The target is a polyketide cyclase from Planctomycetia.

Target sequence: MKYTVSILIDLPRAEMVELFDNPDNLPCWQRGLQSMQLISGKAGQPGARSRLVFQMGKRRIEMIETITKRNLPAEFDGTYEAAGVFNVVHNRFIAVSASQTRWESDVEFRFSGLFMRFIGLVMKSAFPKQSLQYMQDFKAFAEQGVDVRSL

Starting minibinder sequence: MTKEDFIEAGKDFYFNGPDPESFAAYLYEFYKFAYEELGRRAKTDPEAARKLDTFYDGKAQIYNPDNPNGTVTINGKTYTKQDAIIVLIIIAYD

Folding the sequences together gives this model.
């Protein structure tokens, strides 16, 4: 399953990317993030692997993030692996003006096992909406200082 | 029931985890709906007609009285009868 999501952020690209790249900001805009722990590699660099834990309603999800490309301020790529799910994300940041940045993400999900393949079918519209929600929460954080933990 | 009703009900199994009996009953109902809907689409859509042929062949293997505990072959892959129901739903809407 593949899709693209995008959002416009009313900040210069350098300022937007500085906020995006700071791991201390992640709980402010990634709803449900419980922990992030570096497993191997150098934090924020290609090849770095981290264990992420999310609480999504009643479901606790553990995933392994691998950073696959760091070409900031233009690009930042990663993969995310959980039981039966492999997710590839390519992030691009486009300075559309001196004061506005477009954040685009190309997203791919690969499901393994019949249950998760079925879930991929029924959740087909929900995954892009969730990706866009993370972008909207980042926009609110970056532009207004909104912290999703305080909502 | 509509396709959207089945899709929405299916999301609950992701968030709450599948109770095996409830999930099997849900899949059987969705499978029946998918076969009927695919039959209607096949009247005007050649791709749906090919999917219907595959679905029918799988259905015939699932309910074969001469092979009550056998496996089902769909597109060259072998499944349990229970898993074949999931595969046929996916084929109908993929």
């Amino acid at each position: 399953m593949k899709y693209t999501v995008s959002i416009l952020i009313d900040l210069p690209r350098a300022e937007m990317v500085e906020l995006f790249d700071n791991p201390d900001n992640l709980p402010c805009w990634q709803r449900g993030l419980q922990s992030m722990q570096l497993i191997s590699g150098k934090a924020g660099q290609p090849g770095a692997r981290s264990r992420l834990v999310f609480q999504m309603g009643k479901r606790r999800i553990e995933m392994i993030e691998t950073i696959t490309k760091r070409n900031l301020p233009a690009e930042f790529d990663g993969t995310y692996e959980a039981a039966g799910v492999f997710n590839v994300v390519h992030n691009r940041f486009i300075a559309v003006s001196a004061s506005q940045t477009r954040w685009e993400s190309d997203v791919e999900f690969r499901f393994s096992g019949l249950f998760m393949r079925f879930i991929g079918l029924v959740m087909k519209s929900a995954f892009p909406k969730q990706s866009l929600q993370y972008m909207q929460d980042f926009k609110a954080f970056a532009e207004q200082g909104v912290d999703v933990r305080s909502l | 029931m509509t396709k959207e009703d089945f899709i929405e009900a299916g999301k609950d199994f992701y968030f709450n985890g599948p109770d095996p009996e409830s999930f099997a009953a849900y899949l059987y109902e969705f499978y029946k709906f998918a076969y009927e809907e695919l039959g209607r689409r096949a009247k005007t859509d050649p791709e749906a007609a090919r999917k219907l042929d595959t679905f029918y062949d799988g259905k015939a293997q699932i309910y074969n009285p001469d092979n009550p505990n056998g496996t089902v072959t769909i597109n060259g892959k072998t499944y349990t009868k229970q898993d074949a129901i999931i595969v046929l739903i996916i084929i109908a809407y993929d």

All structures and binding outcomes here were predicted by computation, and none was measured.

## Mutant 1: Y63D/V87A

Binder Tyr63 had no consistent target contact, while Val87, in helix 4, lay against target Leu114. With Y63D/V87A, predicted binding improved, and both mutations were kept. Asp63 stayed off the interface and Ala87 only grazed Leu114. Binder Phe15 gained contact with target Met56 and a backbone hydrogen bond to Lys58, although binder Tyr14 and Pro18 lost contacts. The binder may have settled differently, but neither mutation could be credited alone.

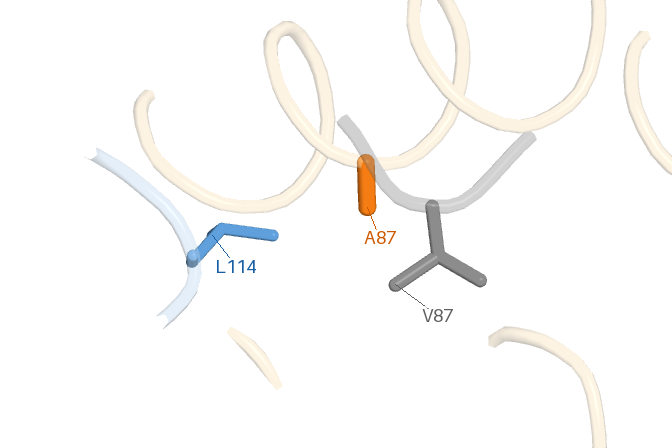
V87A near target Leu114, with the old side chain gray, the new one orange and target residues blue. Here and below, any dashes link polar atoms that lie close in one sampled model; the discussion ignores those that don't recur across predictions.

## Mutant 2: Y14T/Y79F/D83W

Binder Tyr14 hydrogen-bonded to target Arg59 and rested on it and Ile119; binder Tyr79 and Asp83 touched target Leu114. This mutant was predicted to be strongly affinity-lowering. No reliable bound structure emerged. Threonine probably could not replace the ring's reach, and tryptophan may have crowded Leu114.

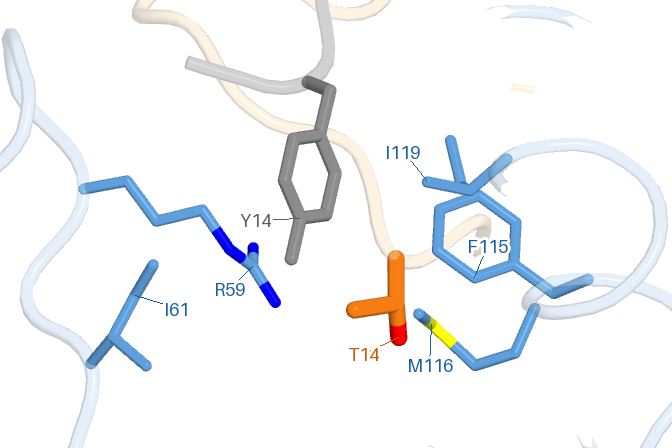
Y14T laid onto the earlier design's pose, with target Arg59, Phe115, Met116 and Ile119.

## Mutant 3: F23L/F30M

In binder helix 2, Phe23 touched target Phe115 and Phe118, and Phe30 also met Phe118. The mutant's predicted hold on the target was much weaker. Leu23 reached only Phe115, while Met30 still touched Phe118. Both replacements were hydrophobic, so ring size and shape apparently mattered too.

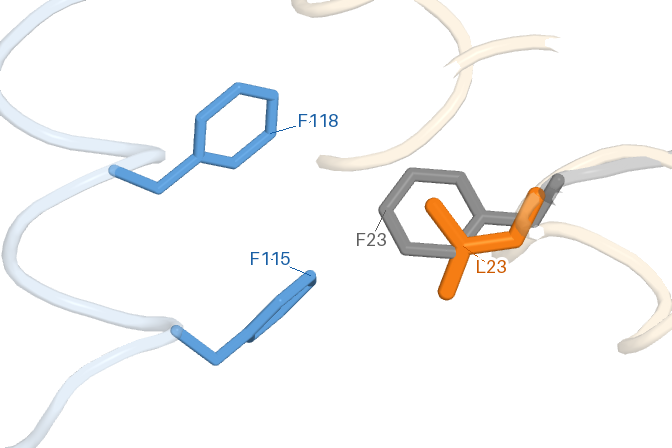
F23L beside target Phe115 and Phe118.

## Mutant 4: I7Y/T54I

Ile7, in binder helix 1, contacted target Val122; binder Thr54 had no regular partner on the target. I7Y/T54I was predicted to bind more strongly than the best design so far and replaced it. Tyr7 spanned target Leu121 and Val122, and binder Tyr14 picked up target Met116, though binder Asp94 lost a salt bridge to target Arg117. The larger ring plausibly covered more hydrophobic surface. Ile54 made no lasting contact, but could have helped indirectly.

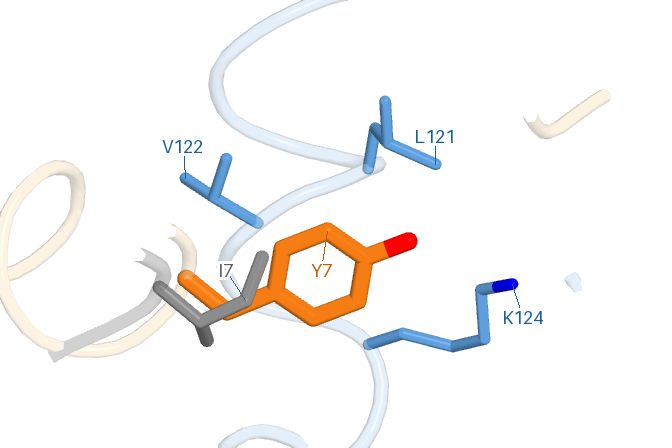
I7Y with target Leu121, Val122 and Lys124.

## Mutant 5: K11L/N16T

Binder Lys11 leaned on target Met123, and binder Asn16 brushed the target loop at Gly57 and Lys58. When it came to K11L/N16T, modelled binding got worse. Leu11 kept Met123, Thr16 skimmed only Lys58, and binder Tyr14 lost target Met116. These small shifts offered no clear explanation.

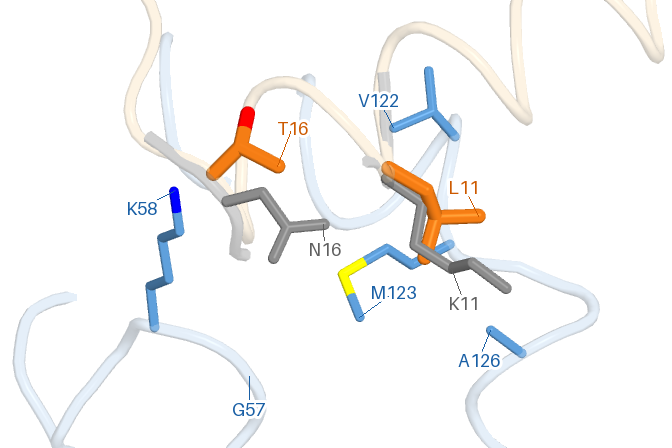
K11L and N16T with target Gly57, Lys58, Val122, Met123 and Ala126.

## Mutant 6: F15H/Y79F/D83H

Binder Phe15 sat against target Met56 and Met123, with a backbone hydrogen bond to Lys58; binder Tyr79 and Asp83 flanked target Leu114. The predicted verdict was that binding worsened. Phe79 and His83 preserved the Leu114 contacts, but His15 lost Met56 and the hydrogen bond and scarcely reached Met123. A smaller, more polar ring probably suited the two methionines poorly.

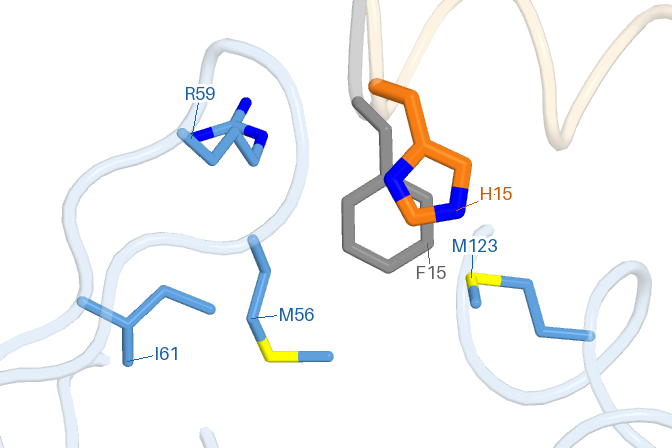
F15H among target Met56, Arg59, Ile61 and Met123.

## Mutant 7: Y26N/F30D/I89V

Binder Tyr26, Phe30 and Ile89 all surrounded target Phe118. With these mutations, predicted binding suffered severely. The complex could not be modelled with confidence. Two rings had become small polar groups, and burying aspartate against phenylalanine would mean shedding water with no compensating charge.

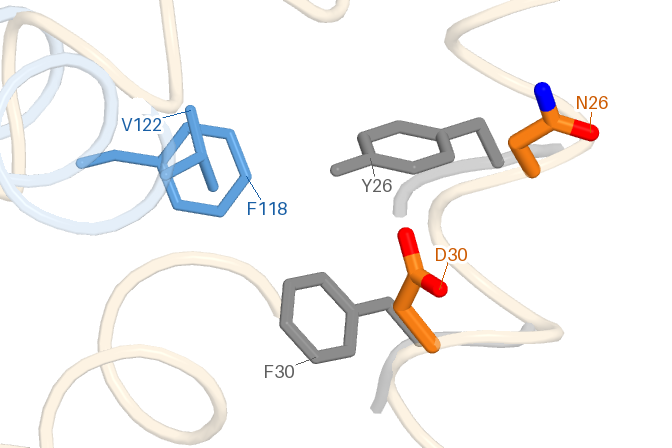
F30D and Y26N laid onto the earlier design's pose, with target Phe118 and Val122.

## Mutant 8: Y7I/F15E

Binder Tyr7 covered target Leu121 and Val122, while binder Phe15 engaged target Met56, Met123 and the Lys58 backbone. Y7I/F15E came out as affinity-lowering in the prediction. Ile7 kept only Val122, and Glu15 hardly touched the target, forming no salt bridge with nearby target Lys58 or Arg59. New polar bonds, from binder Lys11 to target Ser125 and binder Asp94 to target Arg117, apparently did not repay the lost packing.

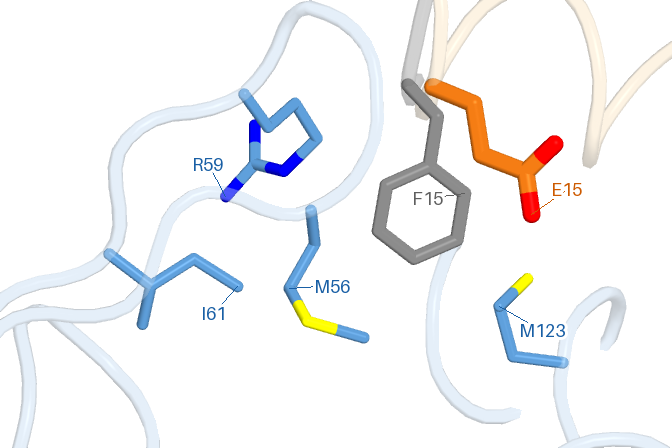
F15E with target Met56, Arg59, Ile61 and Met123.

## Mutant 9: K3L/Y79R/I86M

Binder Lys3 had no persistent target contact, Tyr79 touched target Leu114, and binder Ile86 met target Leu114 and Phe118. The mutant's computed hold on the target was stronger, making it the best design so far. Leu3 remained off the interface, Arg79 and Met86 kept their predecessors' partners, and binder Phe15 added target Arg59. Flexible methionine may have fitted better, and arginine's hydrocarbon stem can pack against leucine, but the contacts did not single out a cause.

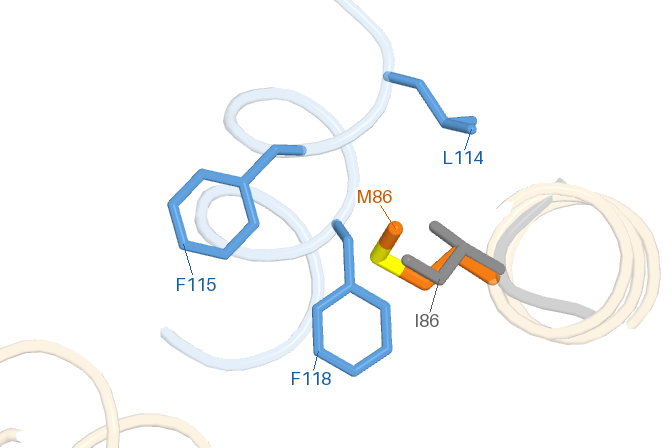
I86M with target Leu114, Phe115 and Phe118.

## Mutant 10: Y14F/I90E

Binder Tyr14 contacted target Arg59, Phe115, Met116 and Ile119, with a backbone hydrogen bond to Arg59; binder Ile90 met target Arg117 and Phe118. This mutant was predicted to bind far more weakly than the best design so far. Phe14 kept the hydrogen bond but traded target Phe115 and Met116 for Met123. Glu90 formed a salt bridge with Arg117 and lost Phe118, while binder Phe15 lost target Met56. Exposed salt bridges compete with water, so this one probably could not offset the lost packing.

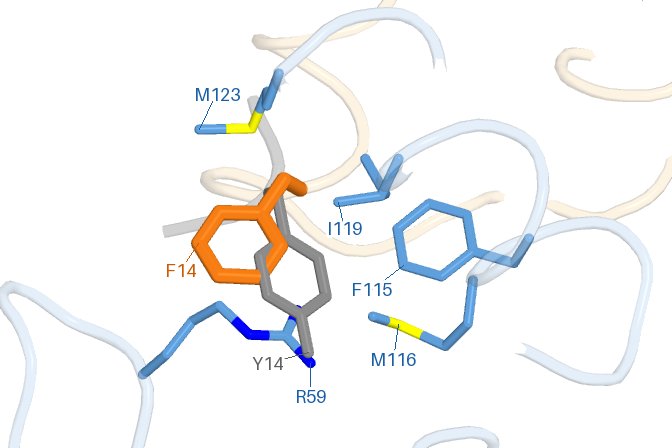
Y14F with target Arg59, Phe115, Met116, Ile119 and Met123.

## Mutant 11: F15E/F30L

Binder Phe15 touched target Met56, Arg59 and Met123, with backbone hydrogen bonds to Lys58 and Arg59; binder Phe30 rested on target Phe118. Here, modelled binding got much worse. Glu15 made only glancing contacts and lost both bonds, while Leu30 still reached Phe118. Backbone bonds need no particular side chain, so the ring at 15 may have been holding that backbone in place.

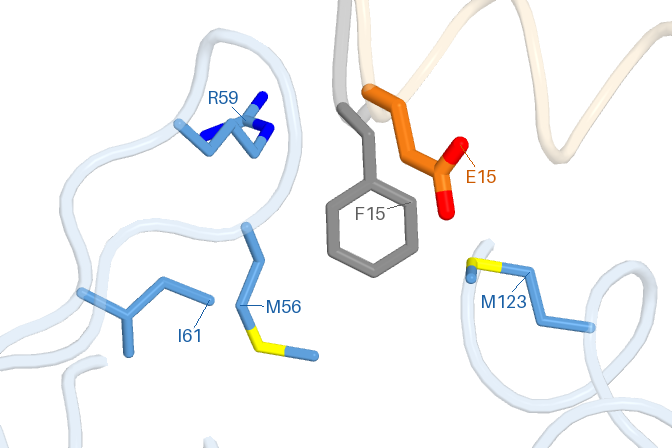
F15E near target Met56, Arg59, Ile61 and Met123.

## Mutant 12: F30N/R79K/I89L

Binder Phe30 and Ile89 bordered target Phe118, and binder Arg79 touched target Leu114. The computed verdict was sharply worsened binding. No dependable pose was found. Polar asparagine beside Phe118 was the likeliest culprit, though the two conservative mutations could not be cleared.

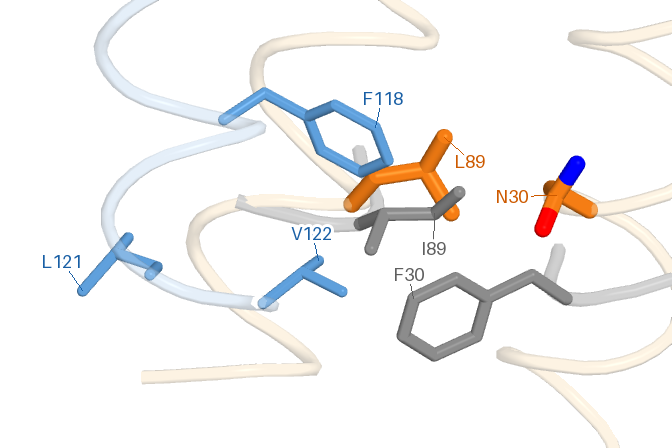
I89L and F30N with target Phe118, Leu121 and Val122.

## Mutant 13: F23I/R79M/M86W

Binder Phe23 contacted target Phe115 and Phe118, binder Arg79 met target Leu114, and binder Met86 bridged target Leu114 and Phe118. Predicted binding suffered heavily. The binder had no convincing placement. Tryptophan may have overfilled a space that accepted isoleucine and methionine, while position 23 again lost its ring.

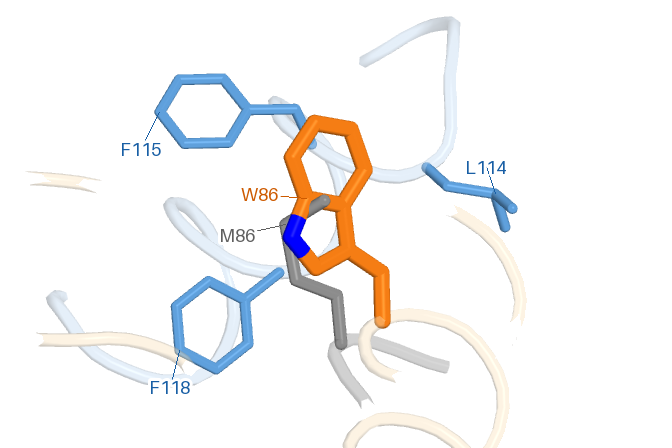
M86W with target Leu114, Phe115 and Phe118.

## Mutant 14: Y26N/F30D

Binder Tyr26 and Phe30 both pressed on target Phe118. The pair of mutations was predicted to lower affinity greatly. As in mutant 7, no trustworthy complex formed, this time with binder Ile89 intact. These two polar replacements were therefore enough, probably because they dismantled the hydrophobic pocket around Phe118.

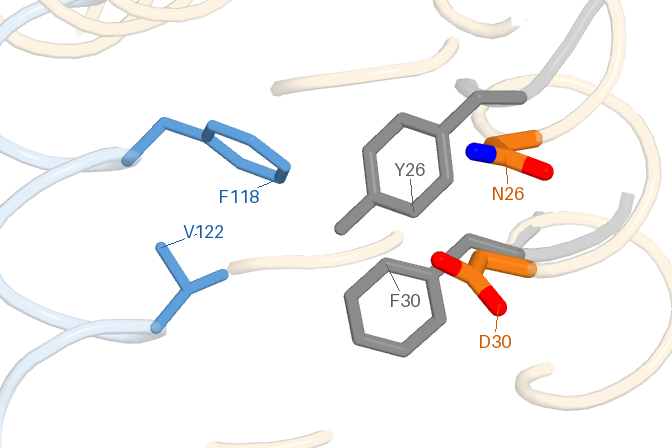
F30D and Y26N superimposed on the earlier design's pose, with target Phe118 and Val122.

## Mutant 15: E4T/N16Y/D83S

Binder Glu4 grazed target Ser125, binder Asn16 hydrogen-bonded to the backbone of target Lys58, and binder Asp83 touched target Leu114. The mutant's predicted hold was far weaker. Thr4 lost contact, Ser83 scarcely met Leu114, and Tyr16 lay on target Gly57 without the hydrogen bond. Binder Phe15 also lost its bond to Lys58, suggesting that the bulky tyrosine disturbed the fit against this loop.

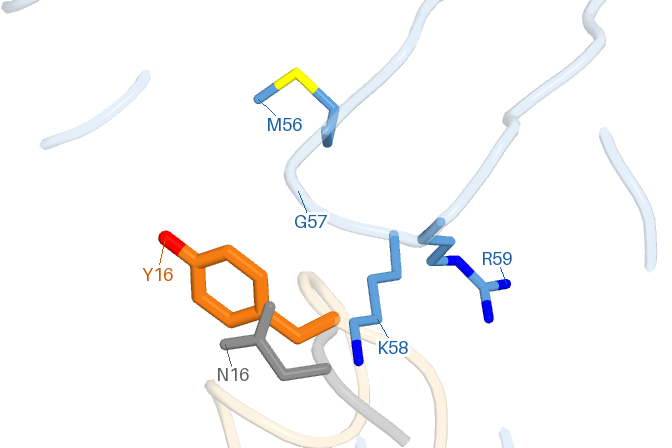
N16Y with target Met56, Gly57, Lys58 and Arg59.

## Mutant 16: Y7I/F15E/M86I

Binder Tyr7 lay across target Leu121 and Val122, binder Phe15 engaged target Met56, Lys58, Arg59 and Met123, and binder Met86 touched target Leu114 and Phe118. The mutant was expected to bind much more weakly than the best design so far. Ile86 kept both partners, but Ile7 lost Leu121 and Glu15 again made only slight contact. Removing two rings from helix 1 was the probable cost.

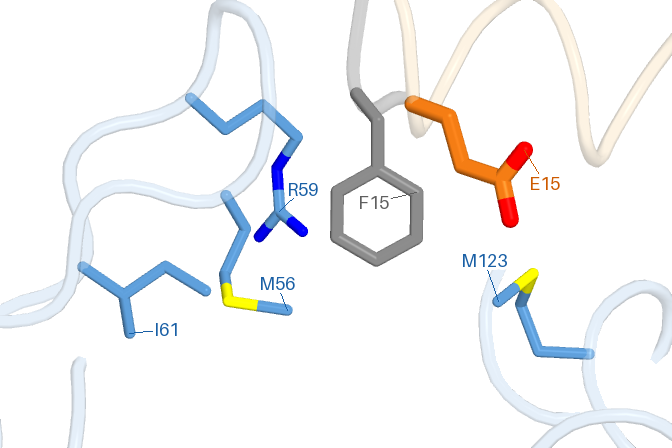
F15E beside target Met56, Arg59, Ile61 and Met123.

## Mutant 17: R79K/M86K

Binder Arg79 and Met86 both touched target Leu114, and Met86 also reached target Phe118. With R79K/M86K, computed binding got far worse. No credible bound arrangement remained. Lysine at 86 probably put a charge between two hydrophobic residues, although R79K, also present in mutant 12, may have contributed.

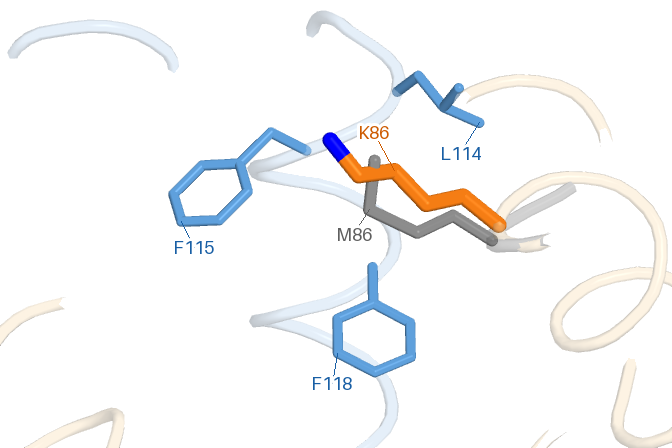
M86K laid onto the earlier design's pose, with target Leu114, Phe115 and Phe118.

## What the target wants

The best design overall was mutant 9, carrying K3L/I7Y/T54I/Y63D/Y79R/I86M/V87A. It had a confidently modelled interface and was predicted to bind far better than the start.

Final sequence: MTLEDFYEAGKDFYFNGPDPESFAAYLYEFYKFAYEELGRRAKTDPEAARKLDIFYDGKAQIDNPDNPNGTVTINGKTRTKQDAIMALIIIAYD

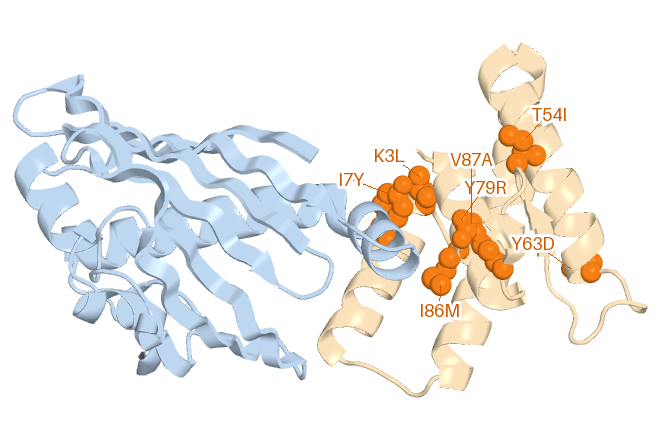
The final complex, with the target pale blue, the binder pale orange and side chains that differ from the start as orange spheres.

The predictions favored a hydrophobic pocket around target Phe118, built from binder Phe23, Tyr26, Leu27, Phe30, Met86, Ile89 and Ile90. The better designs kept rings at 23, 26 and 30 and a medium-sized nonpolar side chain at 86. Target Leu114 accepted more polar neighbors, including binder Arg79 and Asp83.

Along binder helix 1, the predictions favored Tyr7 over target Leu121 and Val122, Tyr14 against target Arg59, Phe115, Met116 and Ile119, and Phe15 against target Met56 and Met123. Hydrogen bonds from binder positions 14 to 16 tied this helix to target Lys58 and Arg59.

Because mutations always came in groups, these individual preferences remain inferences. Taken together, the predictions argued against polar or charged groups facing target Phe118, tryptophan near target Leu114, replacing binder Phe15 with a polar residue, and giving up hydrophobic packing for a salt bridge.